# A nanobody against a Cucurbita bHLH96-like transcription factor

Our target is the Cucurbita transcription factor bHLH96-like, or possibly one domain of it: MASTDRSNSSNPNNVIDIEVSMAECHARIKIRCRKFPKQLRKIVSGLHSLRLTVLQLNVSTAHQIALYSFTLKVEEDCALCSEEEISRGVYQLLCRIQEEAFSV

Our starting binder is this nanobody: QVQLQESGGGLEQPGGSLRLSCATSGVTSGIPLYGWYRQAPGKQRELVATFAEGVPPDYADFVEGRFTISRDNAKNTVYLQMNGLRPEDTAVYYCHAAKFTGRGRRAEQYWGQGTQVTVSS

Co-folded model of the target and the binder:
Amino acid sequence: MASTDRSNSSNPNNVIDIEVSMAECHARIKIRCRKFPKQLRKIVSGLHSLRLTVLQLNVSTAHQIALYSFTLKVEEDCALCSEEEISRGVYQLLCRIQEEAFSV
Amino acid sequence: QVQLQESGGGLEQPGGSLRLSCATSGVTSGIPLYGWYRQAPGKQRELVATFAEGVPPDYADFVEGRFTISRDNAKNTVYLQMNGLRPEDTAVYYCHAAKFTGRGRRAEQYWGQGTQVTVSS
Repeated sequence: MASTDRSNSSNPNNVIDIEVSMAECHARIKIRCRKFPKQLRKIVSGLHSLRLTVLQLNVSTAHQIALYSFTLKVEEDCALCSEEEISRGVYQLLCRIQEEAFSV
Repeated sequence: QVQLQESGGGLEQPGGSLRLSCATSGVTSGIPLYGWYRQAPGKQRELVATFAEGVPPDYADFVEGRFTISRDNAKNTVYLQMNGLRPEDTAVYYCHAAKFTGRGRRAEQYWGQGTQVTVSS
């Protein structure tokens, strides 16, 4: 097993789960992650920058965990062509957003 | 099983340069998102940079254009080129990989043991 840092409990990456499915010009994304201030607004902005237009959004929270469910239009100029590419791009976006929240 | 091993850390003067290397092995499917994180004494681990095929590199604001993440696929190695080093860059630097198997499932995360970077005059 690759080494696990003993400070893992403070690392936001350990609680990020992303599920992506695509059909034609649409994607459905479900995100389970820790809840942080302004996180949803930053996610929506980041998705639009990736040329994924939000059509529908459901938010559910329990304790300190947020569940975001997005239905997105994949714009013609979107550079992300597969569920795997979208997953990596969204994961990268979440890592940045949560790192900014920790750094204060 | 993905394994990550960092090297290239050391002592450097302000304004100097270092190149960190992360040897990767055990990547059998999927293209990981690679990253460099750092942790200074008494601080939380923070993101430095991320990279993957098909996804533009991303850098923390504090990098200010001084660092470059890259990968040599032939050598299975991820690099962090660090220029313009400052004392506040002093930290243990960790290589990270997040792997998706194409099903849009939870990322499998892997960490290296870390390499120390110390910047002081």

The site has two parts: a helical surface carrying the target's Arg88, Tyr91, Gln92 and Arg96, and a strand around its Asp17. All three binder CDRs take part, along with some framework. We number each chain sequentially, without an antibody numbering scheme.

Every complex here is a computed model, and every binding outcome a prediction rather than a measurement. Each trial mutates the current lead and is compared with it.

## Trial 1: p.Leu33Phe

We begin in CDR1, where Leu33 rests against the target's Tyr91 and Gln92. Predicted binding after p.Leu33Phe improves greatly. Phenylalanine keeps both partners and also reaches the target's Cys95, so the broader ring probably covers this stretch of helix better. The binder's Ile31 lets go of target Arg88, while its Glu53 settles there. This variant becomes the current lead.

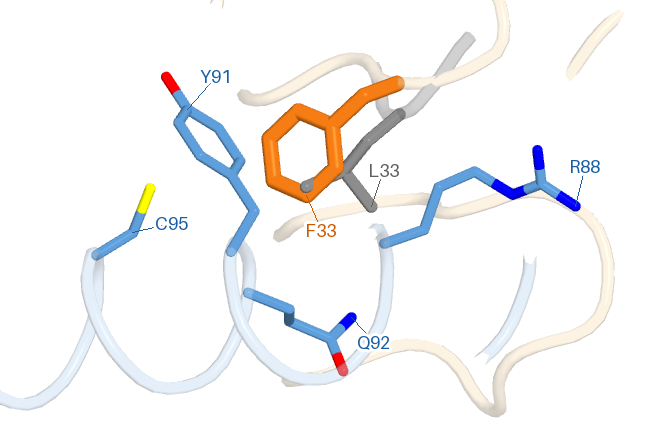
Here is p.Leu33Phe, with the old side chain gray, the new one orange, and target Arg88, Tyr91, Gln92 and Cys95 blue. Each close-up shows one of several predicted models, with close polar atoms joined by dashes; the description keeps to bonds found in a majority of the models.

## Trial 2: p.Gln109Glu

In CDR3, Gln109 hydrogen-bonds to the target's Tyr91 and Asn14 backbone. If p.Gln109Glu were made, binding would probably be compromised. Glutamate still holds Tyr91 but loses Asn14, perhaps because it lacks glutamine's hydrogen-bond donor. We keep Gln109.

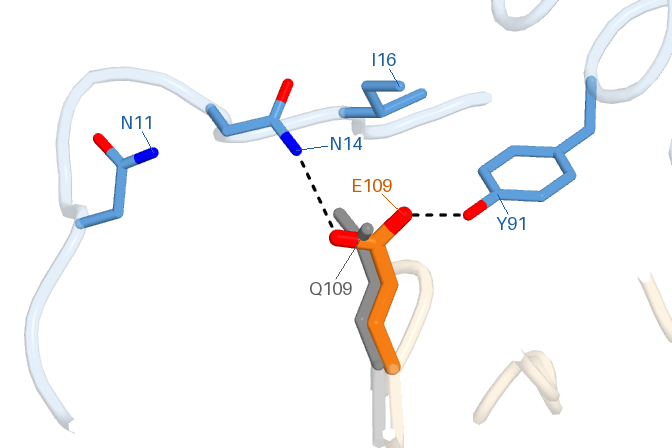
We see p.Gln109Glu beside target Asn14, Ile16 and Tyr91.

## Trial 3: p.Pro57Asn and p.Gly104Arg

Pro57 in CDR2 only grazes the target's Gln92, and Gly104 in CDR3 skims its Asp17, Ile18 and Glu19. The double variant is predicted to be affinity-enhancing. Asn57 remains peripheral, while Arg104 forms a backbone-to-backbone hydrogen bond with target Ile18. A positive charge may suit this acidic strand, despite the target's nearby Arg32, but we cannot divide the credit. Both mutations go forward.

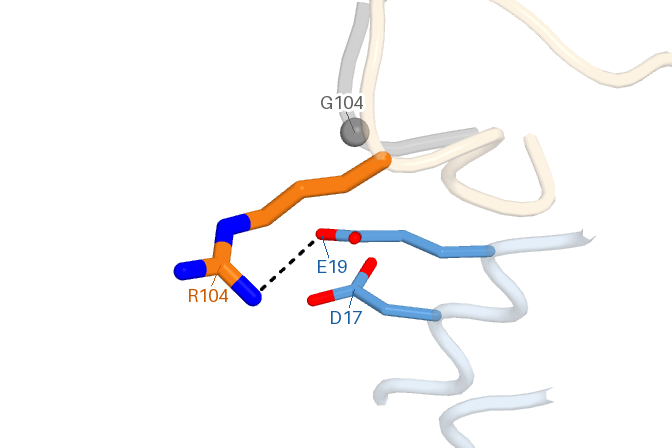
This view shows p.Gly104Arg with target Asp17 and Glu19.

## Trial 4: p.Phe33Leu

Now we revisit Phe33, which lies against the target's Tyr91, Gln92 and Cys95. Modelled binding after p.Phe33Leu deteriorates sharply. Leucine falls short of Cys95, and the binder's His96 loses its hydrogen bond to Tyr91. The ring seems to support neighboring contacts as well as its own, and it stays.

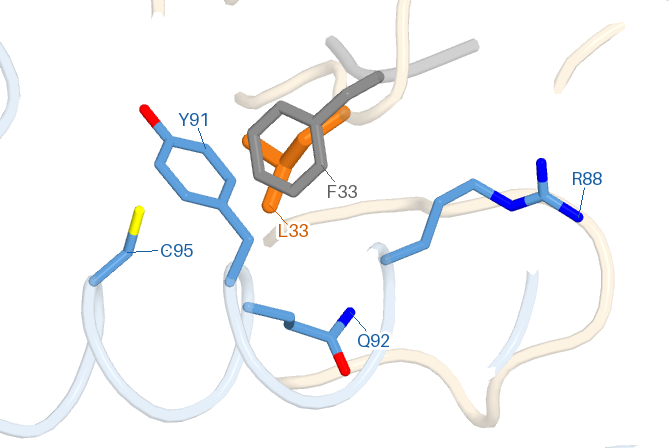
Here p.Phe33Leu appears with target Arg88, Tyr91, Gln92 and Cys95.

## Trial 5: p.Pro32Ala

Next door, Pro32 leans on the target's Arg88. With p.Pro32Ala, binding would probably be about the same. Alanine hardly reaches Arg88, and contacts elsewhere are traded, suggesting that proline's packing contributes little. The current lead stands.

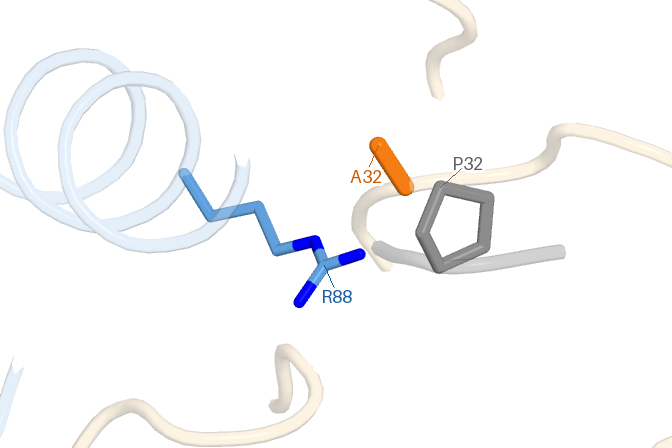
The close-up shows p.Pro32Ala near target Arg88.

## Trial 6: p.Pro56Arg and p.Gln109Glu

Pro56 in CDR2 hydrogen-bonds through its backbone to the target's Gln92, while Gln109 engages target Tyr91 and the Asn14 backbone. This pair is predicted to be affinity-enhancing. Arg56 keeps the backbone bond, Glu109 holds Tyr91 but drops Asn14, and the binder's His96 now nestles against Tyr91.

Remember that glutamate alone fared worse in an earlier background. Arg56 might offset it, but is never tested alone, and the contacts offer no clear explanation. Both mutations join the current lead.

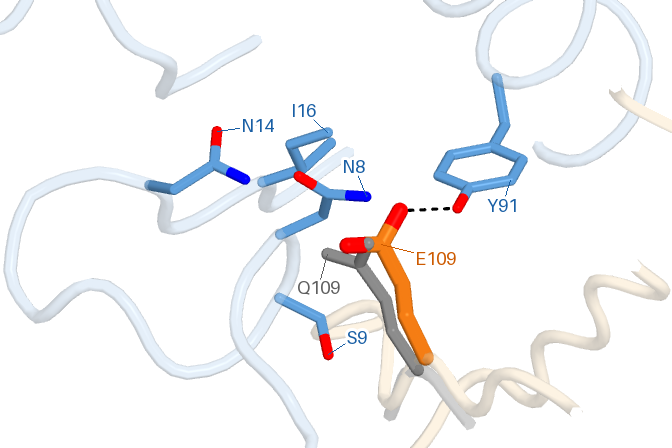
We see p.Gln109Glu among target Asn8, Ser9, Asn14, Ile16 and Tyr91.

## Trial 7: p.Phe100Gly

Phe100 in CDR3 sits against the target's Arg88 and Tyr91. Predicted binding after p.Phe100Gly deteriorates severely, and no reliable complex emerges. Removing the ring presumably strips away packing against the tyrosine and the long arm of the arginine. We retain Phe100.

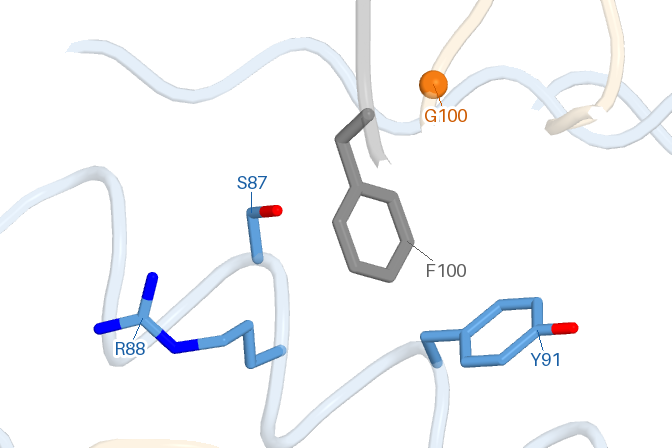
Overlaid on the earlier design's pose, p.Phe100Gly is shown with target Ser87, Arg88 and Tyr91.

## Trial 8: p.Arg105Glu

Arg105, also in CDR3, lies along the target's Glu84. If p.Arg105Glu were made, binding would probably be badly compromised. Glutamate finds a hydrogen bond to target Ser87 but puts a negative charge beside Glu84, and that repulsion likely outweighs the new bond. Arginine stays.

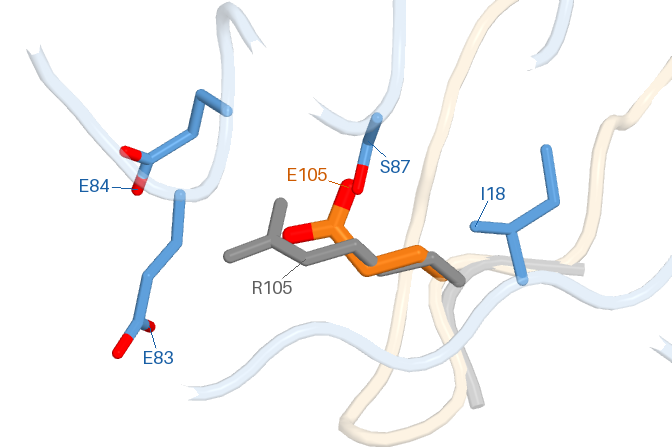
This view shows p.Arg105Glu with target Ile18, Glu83, Glu84 and Ser87.

## Trial 9: p.Arg106Lys

Further along, Arg106 touches the target's Val15 and forms a salt bridge with its Asp17. Variant p.Arg106Lys is predicted to be affinity-preserving. Lysine still touches Asp17, although the bridge and the Val15 contact disappear. Perhaps a nearby positive charge is enough. We keep the current lead.

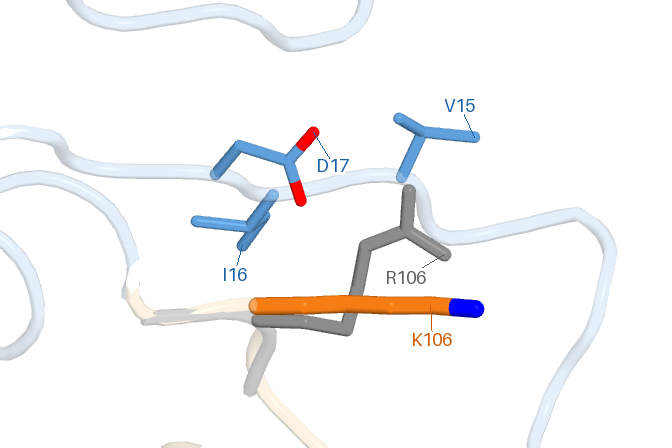
Here p.Arg106Lys appears beside target Val15, Ile16 and Asp17.

## Trial 10: p.Phe33Leu and p.Arg105Ile

Phe33 spans the target's Tyr91, Gln92 and Cys95, and Arg105 meets its Glu84. Computed binding after these two mutations deteriorates greatly. Leu33 retains only Tyr91, while Ile105 turns to target Ile18 and Ser87, bonding backbone to backbone with Ile18. Leu33 is already costly alone, so we learn little about isoleucine. Neither is kept.

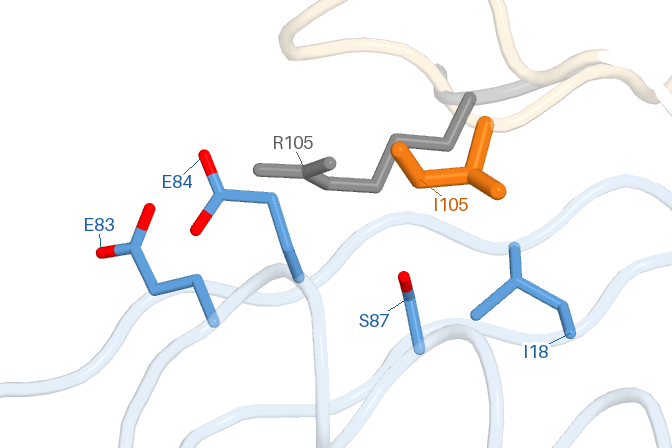
We see p.Arg105Ile with target Ile18, Glu83, Glu84 and Ser87.

## Trial 11: p.Arg103Phe

Arg103 in CDR3 merely brushes the target's Glu19. With p.Arg103Phe, binding would probably be severely compromised, and the model cannot place the binder with confidence. So faint a contact does not explain this, although longer-range attraction to the acidic strand could matter. Arg103 remains.

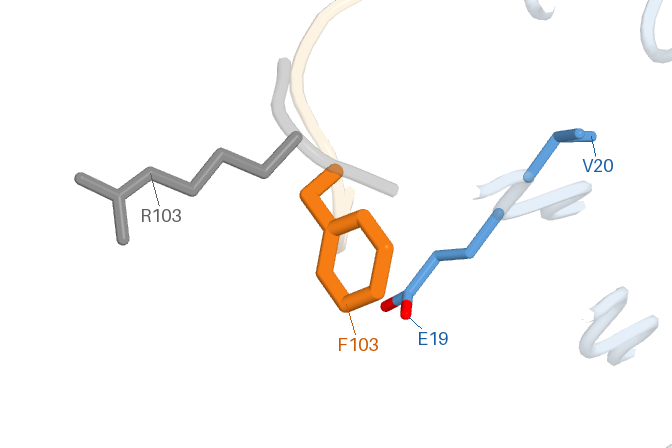
Overlaid on the earlier design's pose, p.Arg103Phe is shown near target Glu19 and Val20.

## Trial 12: p.Pro32Leu and p.Val55Asp

Pro32 now scarcely touches the target's Arg88, while Val55 in CDR2 fits against its Leu80, Arg88 and Gly89. This variant is predicted to be strongly affinity-lowering, with no dependable pose. A carboxylate may be ill suited to valine's partly nonpolar niche, but the bulkier Leu32 could also interfere. We keep neither.

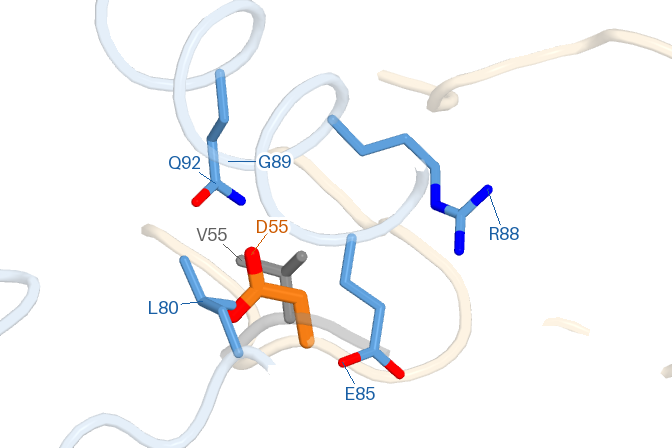
Overlaid on the earlier design's pose, p.Val55Asp is shown among target Leu80, Glu85, Arg88 and Gly89.

## Trial 13: p.Phe33Leu and p.Asn57Pro

Here we restore two starting residues, replacing Phe33, on the target's Tyr91, Gln92 and Cys95, and Asn57, at the fringe of Gln92. Predicted binding deteriorates sharply, and the binder's placement becomes uncertain. Losing the ring could account for the drop, leaving proline's effect unresolved. The current lead stands.

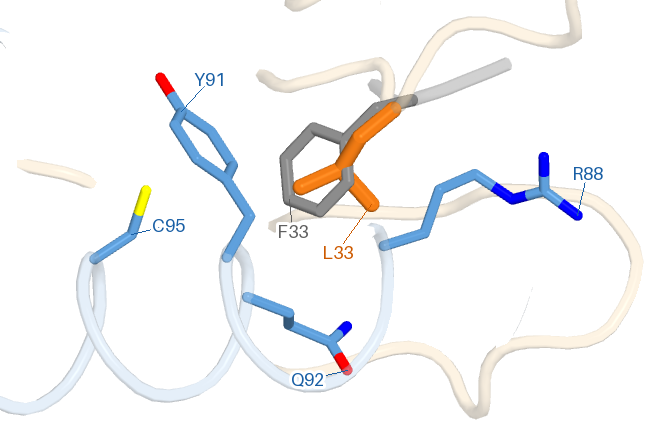
The close-up shows p.Phe33Leu with target Arg88, Tyr91, Gln92 and Cys95.

## Trial 14: p.Phe100Gln

We return to Phe100 and its partners, the target's Arg88 and Tyr91. If p.Gln100 replaced it, as p.Phe100Gln, binding would probably be badly compromised. As with glycine, no trustworthy complex results, suggesting that a flexible polar side chain cannot substitute for a flat hydrophobic face. Phe100 stays.

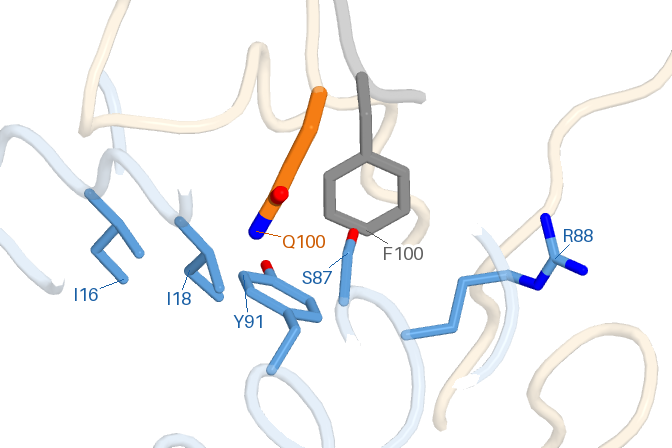
Overlaid on the earlier design's pose, p.Phe100Gln is shown with target Ile16, Ile18, Ser87, Arg88 and Tyr91.

## Trial 15: p.Ala52Asn and p.Arg104Tyr

Ala52 in CDR2 lightly touches the target's Arg88 and Gln92. Arg104 now contacts target Asp17, bonds to the Ile18 backbone and forms a salt bridge with Glu19. The pair is predicted to be strongly affinity-lowering. Asn52 gains hydrogen bonds to Arg88, but the binder's Glu53 loses its packing there, and Tyr104 merely rests on Glu19. A looser grip on the strand is plausible, though either mutation could be responsible. Both are dropped.

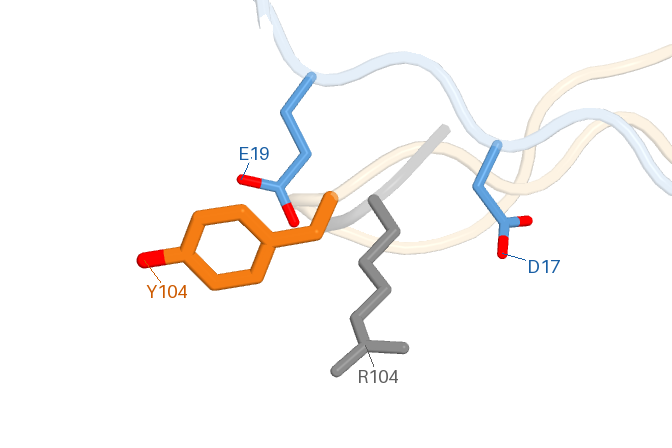
We see p.Arg104Tyr beside target Asp17 and Glu19.

## Trial 16: p.Thr50Ser

Thr50 in CDR2 hydrogen-bonds to the target's Gln92. Modelled binding after p.Thr50Ser remains comparable. Serine keeps that bond and adds one through its backbone, so threonine's methyl group appears dispensable. The current lead is unchanged.

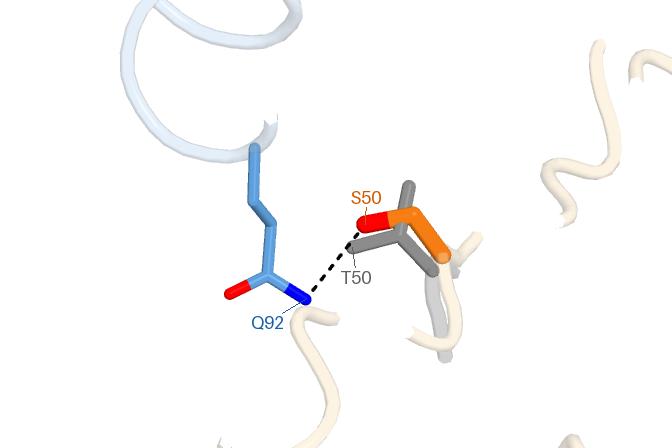
Here p.Thr50Ser appears with target Gln92.

## Trial 17: p.Tyr59Phe and p.Glu109Asp

Tyr59 in CDR2 only grazes the target's Arg96, while Glu109 both hydrogen-bonds to and lies against its Tyr91. With these mutations, binding would probably be severely compromised. Phe59 gains a backbone bond to Arg96 as the binder's Leu47 loses one. The shorter Asp109 keeps its Tyr91 bond without the packing, and binder His96 loses its own bond to that tyrosine. A weaker hold on Tyr91 may matter, but neither mutation is isolated, and neither is kept.

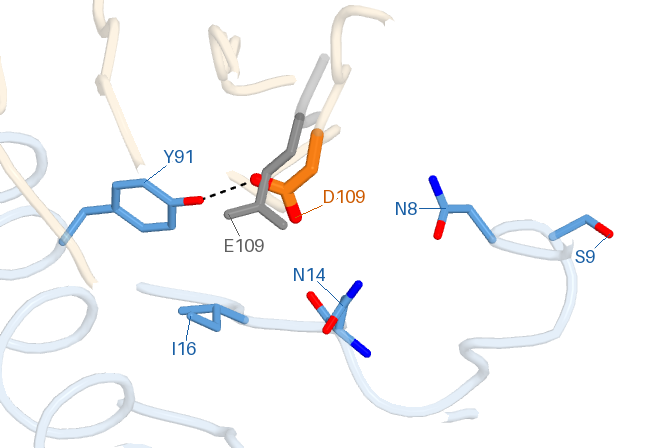
This view shows p.Glu109Asp with target Asn14, Ile16 and Tyr91.

## Trial 18: p.Phe33Met and p.Val55Glu

Phe33 covers the target's Tyr91, Gln92 and Cys95, and Val55 meets its Leu80, Arg88 and Gly89. This variant is predicted to be strongly affinity-lowering, and yields no convincing pose. Losing the ring, placing an acid in valine's niche, or both could explain it. We keep the current lead.

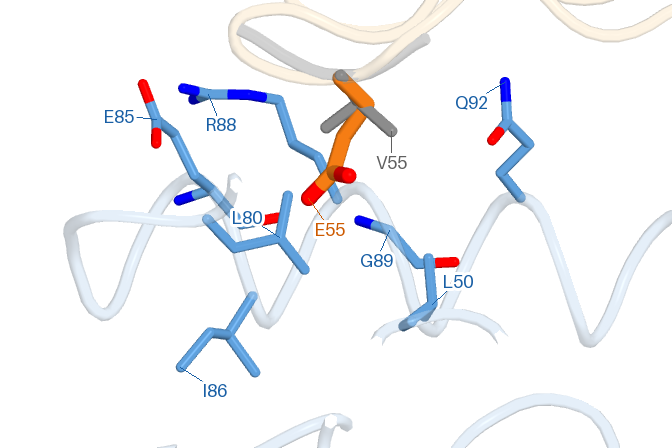
Overlaid on the earlier design's pose, p.Val55Glu is shown among target Leu80, Glu85, Arg88 and Gly89.

## What this target wants

The best design comes from trial 6 and carries p.Leu33Phe, p.Pro56Arg, p.Pro57Asn, p.Gly104Arg and p.Gln109Glu. Its interface is confidently modelled, and its predicted binding is far better than at the start.

Here is its sequence: QVQLQESGGGLEQPGGSLRLSCATSGVTSGIPFYGWYRQAPGKQRELVATFAEGVRNDYADFVEGRFTISRDNAKNTVYLQMNGLRPEDTAVYYCHAAKFTGRRRRAEEYWGQGTQVTVSS

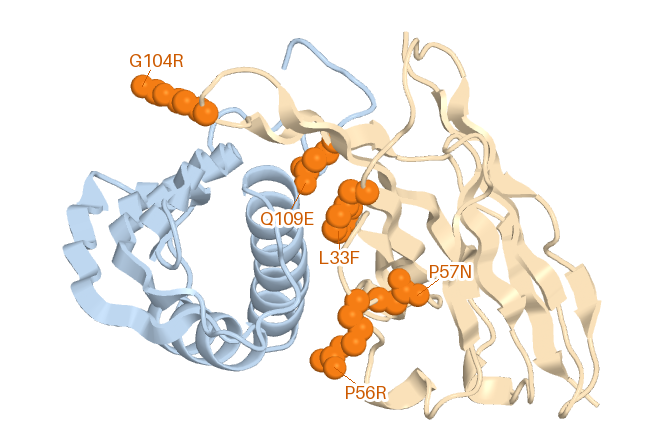
The whole final complex shows the target in pale blue, the binder in pale orange, and side chains that differ from the start as orange spheres.

Above all, the predictions favor aromatic rings on the helix: binder Phe33 across target Tyr91, Gln92 and Cys95, and binder Phe100 against target Arg88 and Tyr91. The binder's His96 and Glu109 also hold that tyrosine, while its Leu47 and Asp58 engage target Arg96.

They also favor a positively charged CDR3, with arginines at binder positions 103 to 106 near the target's Asp17, Glu19 and Glu84. Lysine serves about equally at 106, and either small hydroxyl side chain, threonine or serine, suits binder position 50.

In the binder, the predictions argue against leucine at 33, glycine or glutamine at 100, phenylalanine at 103 and glutamate at 105. Acids at 55, tyrosine at 104 and aspartate at 109 also warrant caution, although we see each only alongside another mutation.